The starting design is a 94-residue helical minibinder, and its target is a DUF465 domain-containing protein from Sphingomonadales. All structures and outcomes described here are computed predictions, not laboratory measurements.

Target sequence: MKARIYKLNEYLQRVEERLSLEQQRKRPDGFALLHLRMLRLRIRNALTRAMARLSTPAVAAPQMQAG

Starting design: MSEEEEIAKEAVKFIKSVLKKLEKGKEDLSPSQLLLLVIIVQFVVDQLSEGEIKRLIKLARKVEKKSKGGKKKEVIKAIKEIEKIFKKKLKKLK

Co-folded model of the target and the binder:
């Protein structure tokens, strides 16, 4: 697995943890929530592009095409 | 609707709400929150229509006028940066 995909997954995990913590606060900061959601989106999009470059069309399993 | 579109619509509502409160003098944002507001605008500007950007520039200018009367330097600085981001995007759409 490429180091870039590994690093992106680590960053995604950190962003999701920060999101969960912020959402559970008594007074969540709307600025932080939106910022973290936007970061999560960018990381997910980068992961999707990186994963697609690893795969060939012949490797696309039916389960991966379900959704 | 895609997740990107959903987040952009929520961000626009949030930006409008914050700018309207700043115009009315009802919002006291920390320097950190002002920075995040600029970052949020940078993040969503590519998802906005030309019409939305023009409306947001109008609102930002109203906030700037109000903030100058109140001598709120940090707000004025953030609003000018937001206007710059929107104007730069409009130029690219032409």
């Amino acid at each position: 697995m490429k180091a870039r995909i590994y690093k992106l997954n680590e960053y995604l995990q950190r962003v999701e943890e920060r999101l969960s913590l912020e959402q559970q606060r008594k007074r969540p900061d709307g600025f932080a929530l939106l910022h973290l959601r936007m970061l999560r989106l960018r990381i997910r999009n980068a992961l999707t592009r990186a994963m697609a470059r690893l795969s060939t069309p012949a490797v696309a399993a039916p389960q991966m095409q379900a959704g | 609707m895609s997740e990107e579109e959903e987040i952009a619509k929520e961000a626009v509502k949030f930006i409008k709400s914050v700018l309207k409160k700043l115009e009315k003098g009802k919002e006291d944002l920390s320097p950190s929150q002002l920075l995040l507001l600029v970052i949020i605008v940078q993040f969503v500007v590519d998802q906005l229509s030309e019409g939305e950007i023009k409306r947001l520039i109008k609102l930002a200018r109203k906030v700037e006028k109000k903030s100058k009367g109140g001598k709120k330097k940090e707000v004025i600085k953030a609003i000018k940066e937001i206007e710059k981001i929107f104007k730069k995007k409009l130029k690219k759409l032409k």

The binder lays its first two helices against a helix of the target. Binder residues F14, V18, L29, Q33, L36, L37 and I40 gather around target F31, while I7, I40, F43 and V44 meet target M38. Along helix 1, A11 touches target L34, E10 forms a salt bridge with target R37, and E4 rests on target L41. Each variant makes one edit to the parent, the best design so far.

## Variant 1: L36I

Consider L36I, in helix 2. Relative to the parent, predicted affinity is essentially unchanged. Isoleucine lies against target F31 and H35 as leucine does, although neighbouring binder L37 loses touch with F31. The two isomers appear to offer a similar hydrophobic surface, and the parent stays.

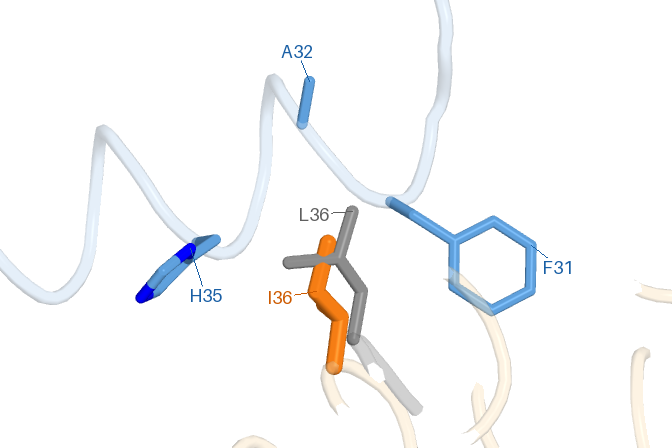
L36I beside target F31, A32 and H35, with the old side chain in gray, the new one in orange and target residues in blue. Only one of the repeated predictions is pictured each time, with dashes for its possible hydrogen bonds; a bond that most other predictions lack is treated as absent in the text.

## Variant 2: I79L

Against the target, the I79L variant is predicted to perform far worse than the parent. I79 lies in helix 4 and has no consistent contact with the target, yet the variant cannot be placed reliably. Interface contacts do not explain this; disturbed packing within the binder is one possibility. I79 is kept.

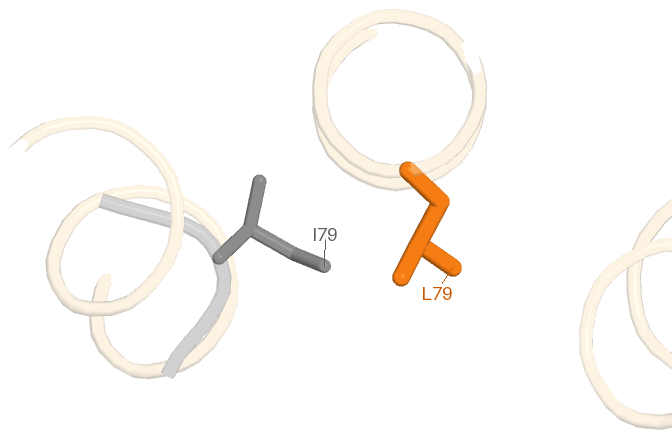
I79L, with the variant laid onto the parent's pose and no target residue near enough to draw.

## Variant 3: F43H

F43H is likely a wash. Phenylalanine at this helix 2 position contacts target M38, L39 and R42. Histidine keeps M38 and R42, gives up L39 and adds a hydrogen bond to R42. The polar gain may offset the hydrophobic loss, and the edit is not adopted.

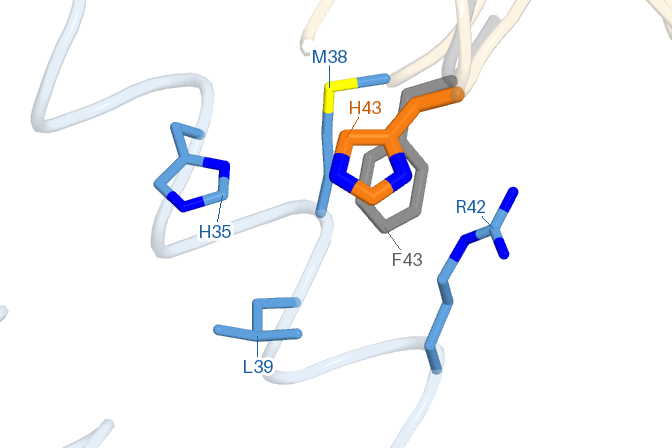
F43H with target H35, M38, L39 and R42.

## Variant 4: L37V

If we introduce L37V, we expect looser binding. In the parent, L37 extends from helix 2 to target F31, whereas the valine variant has no dependable bound arrangement. The shorter side chain may fail to reach the aromatic ring. Leucine stays.

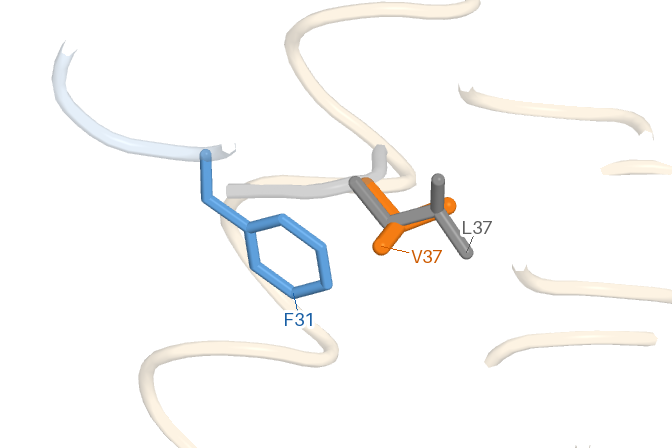
L37V with target F31.

## Variant 5: I40V

Consider I40V. Predicted affinity falls below the parent's. Binder I40 sits in the middle of the interface, touching target F31, L34 and M38. The variant's placement is uncertain, but removing a methyl group here plausibly leaves a gap among these hydrophobic residues. The edit is dropped.

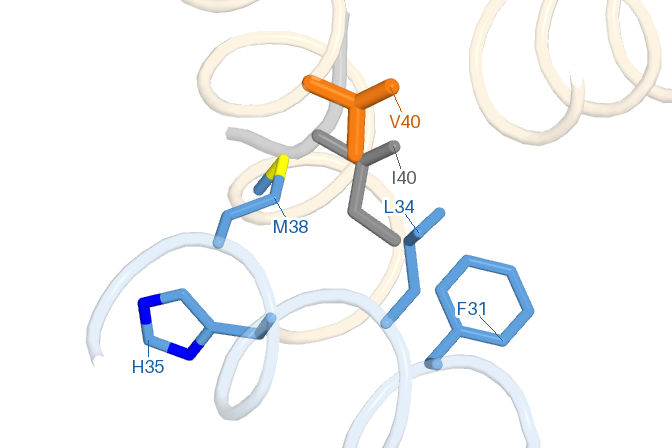
I40V with target F31, L34, H35 and M38.

## Variant 6: F43L

The F43L variant is predicted to perform better than the parent. Leucine retains the contacts with target M38 and R42 but not L39, and binder A11 now reaches M38. A smaller side chain that remains hydrophobic may let both binder helices settle around the methionine, which the polar ring of histidine apparently does not achieve. This variant becomes the parent.

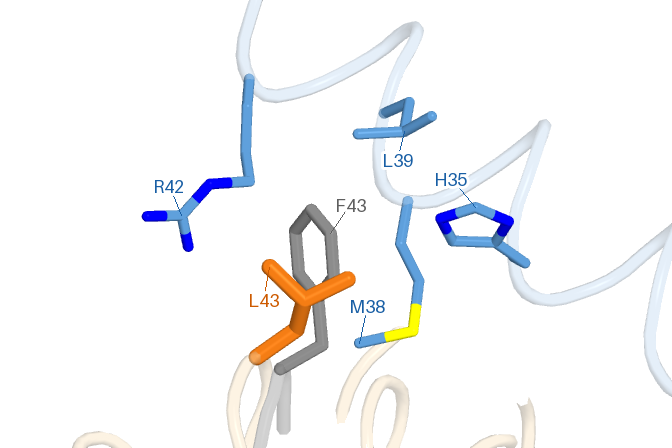
F43L with target H35, M38, L39 and R42.

## Variant 7: Q33Y

Q33Y is likely a major setback. In the current parent, Q33 of helix 2 lies against target F31 and hydrogen bonds to D29, in a target loop. With tyrosine, no convincing complex emerges. Its bulky, rigid ring probably cannot reproduce the fit of the glutamine amide, and Q33 is retained.

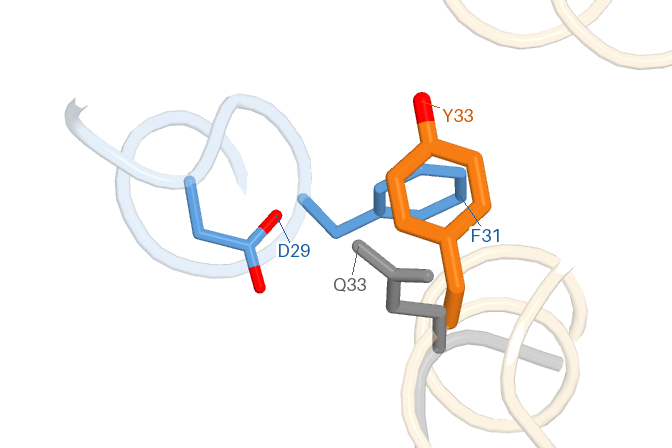
Q33Y laid onto the parent's pose, with target D29 and F31.

## Variant 8: L36H

If we introduce L36H, the prediction is tighter binding. Histidine preserves leucine's contacts with target F31 and H35, reaches A32, and hydrogen bonds to H35. Binder Q33 also gains packing against target D29. The imidazole seems to suit this partly polar patch because it supplies both a flat surface and a hydrogen-bonding group. The parent now carries L36H+F43L.

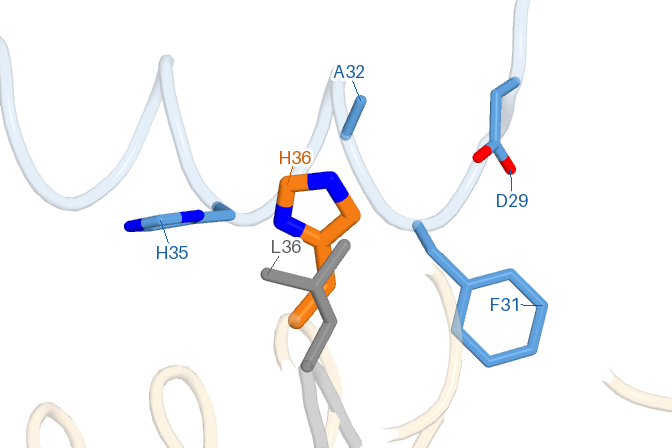
L36H with target D29, F31, A32 and H35.

## Variant 9: E27I

Consider E27I, in the loop after helix 1. Computed affinity is about level with the parent's. The glutamate only grazes target F31, and isoleucine finds no lasting contact. This position seems too peripheral for added hydrophobicity to help, and the parent is unchanged.

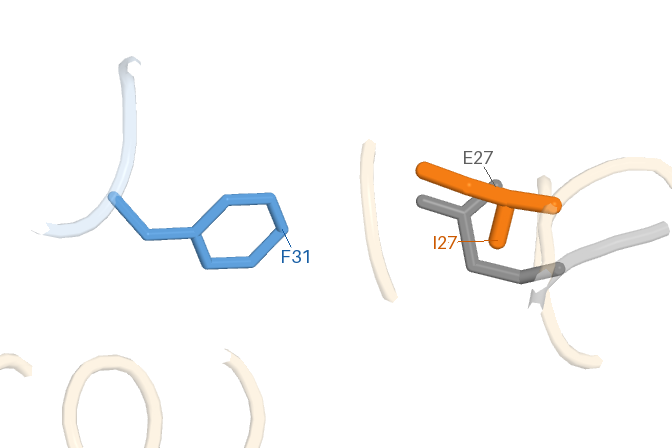
E27I with target F31.

## Variant 10: L37T

Against the target, the L37T variant is modelled as performing worse than the parent. Threonine only brushes target F31, where leucine rests against it, and binder Q33 loses its packing on target D29. Valine and threonine differ in polarity but are both short and β-branched, which suggests that leucine's reach and shape matter. L37 remains.

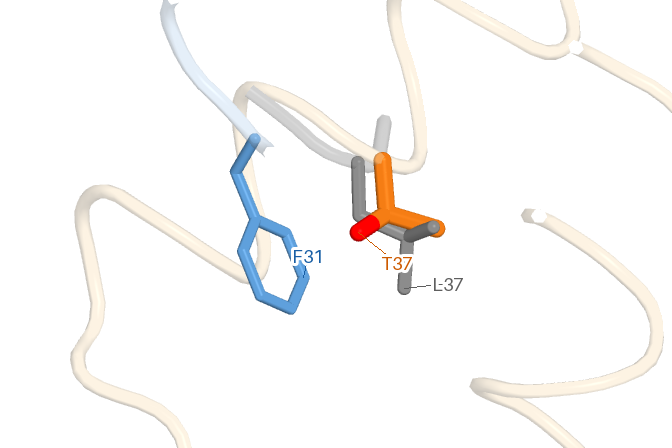
L37T with target F31.

## Variant 11: H36V

H36V is likely a large step backward. Valine still touches target F31 and H35, but loses the A32 contact and the hydrogen bond to H35. Elsewhere, binder Q33 no longer hydrogen bonds to target D29, and binder I7 parts from target R37 and M38. The histidine may therefore help seat the whole binder, and it is kept.

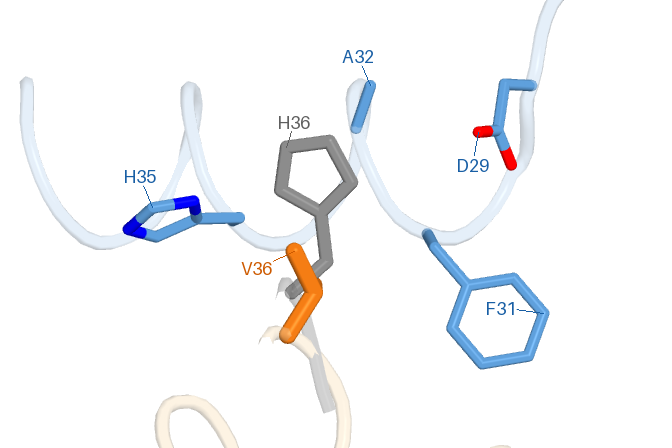
H36V with target D29, F31, A32 and H35.

## Variant 12: I40Y

With I40Y, we expect much looser binding. In this parent, I40 contacts target L34, H35 and M38. Tyrosine instead meets H35 and L39, and the binder sits differently on the target. Together with the valine result, this suggests a space sized for isoleucine, which valine underfills and tyrosine overfills. I40 stays.

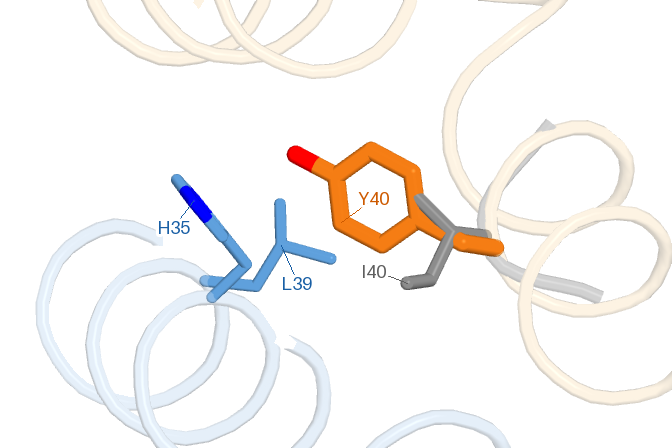
I40Y with target H35 and L39, the parent binder laid onto the variant's pose.

## Variant 13: E4L

Consider E4L, near the start of helix 1. Predicted affinity is lowered relative to the parent. Here glutamate both touches target L41 and hydrogen bonds to target N45, while leucine keeps only the L41 contact. The missing polar interaction is a plausible cause, and the edit is set aside.

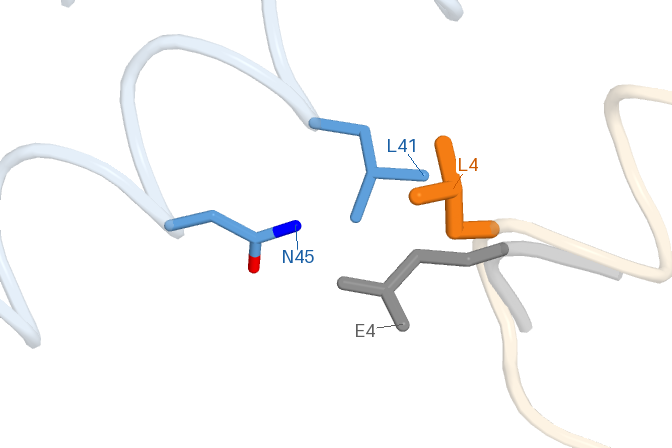
E4L with target L41 and N45.

## Variant 14: I39G

The I39G variant is predicted to outperform the parent. I39, in helix 2, leans on target H35, whereas glycine scarcely reaches it. Meanwhile, binder L43 gains contact with target L39. Glycine usually costs helix stability, but removing the side chain here may allow a closer approach to the target. The edit joins the parent.

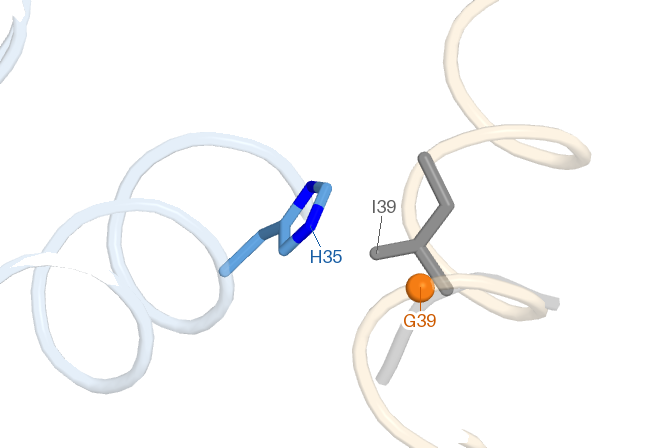
I39G with target H35.

## Variant 15: R61K

R61K is likely to make little difference. Neither arginine nor lysine at this helix 3 position engages the target consistently. A similar result is reasonable for an edit that preserves positive charge outside the interface, and the parent stands.

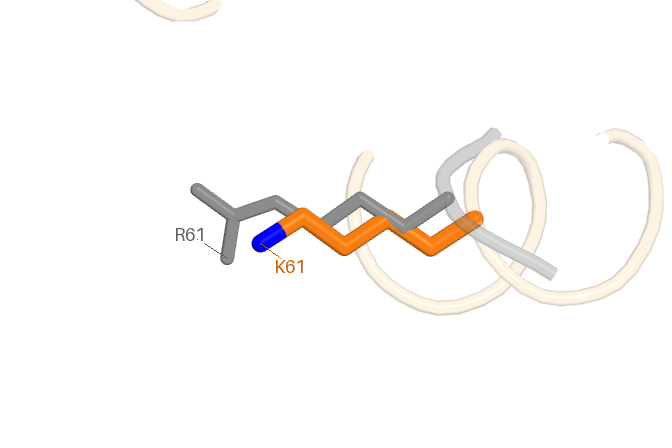
R61K, with no target residue near enough to draw.

## Variant 16: V18A

If we introduce V18A, modelled binding is far looser. V18 contributes from helix 1 to the cluster around target F31, and the alanine variant has no well-defined position on the target. Trimming the side chain probably opens a cavity beside the ring. Valine is retained.

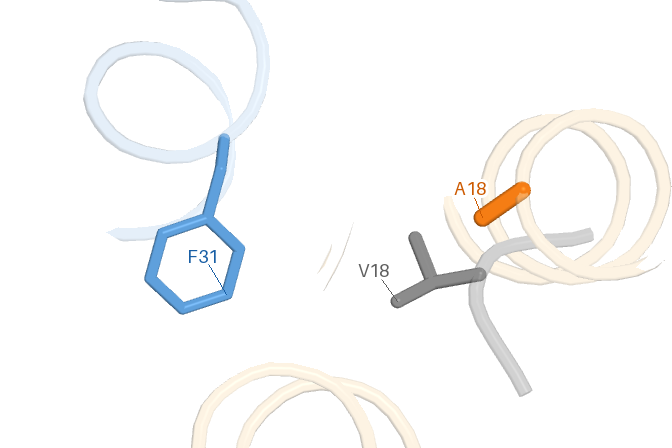
V18A with target F31.

## The final design and what the target wants

The best design is L36H+I39G+F43L. It is predicted to bind far better than the starting design, and its interface is modelled with confidence.

Final design: MSEEEEIAKEAVKFIKSVLKKLEKGKEDLSPSQLLHLVGIVQLVVDQLSEGEIKRLIKLARKVEKKSKGGKKKEVIKAIKEIEKIFKKKLKKLK

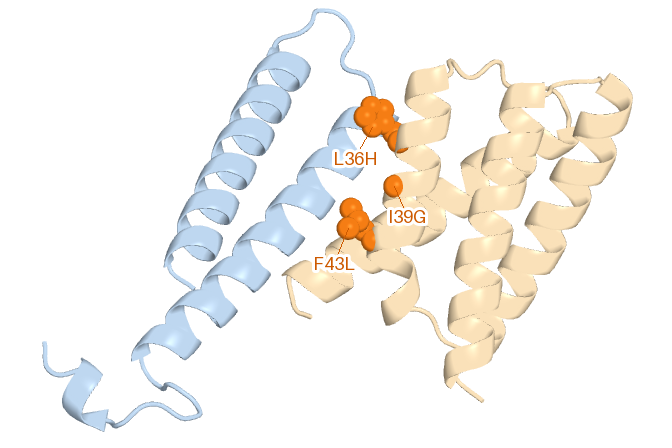
The final complex, with the target in pale blue, the binder in pale orange and the side chains that differ from the start as orange spheres.

The predictions favor a closely fitted hydrophobic surface over target F31, L34 and M38. Binder F14, V18, L29 and L37 enclose F31, while I7, A11, I40, L43 and V44 cover the stretch around L34 and M38. Within this surface, they favor valine at 18, leucine at 37 and isoleucine at 40. Leucine is preferred to phenylalanine at 43, facing target M38, L39 and R42, and glycine to isoleucine at 39, beside target H35.

Around the rim, the predictions favor polar partners: binder Q33 for target D29, H36 for target H35, and E10 for target R37, although E10 is never varied. Glutamate is also preferred to leucine at binder position 4, though its hydrogen bond to target N45 is absent from the final model.

The edits to avoid, on these predictions, are shortening binder residues 18, 37 or 40, placing tyrosine at 33 or 40, and exchanging H36 for valine. Even a conservative edit outside the interface needs checking, as I79L shows.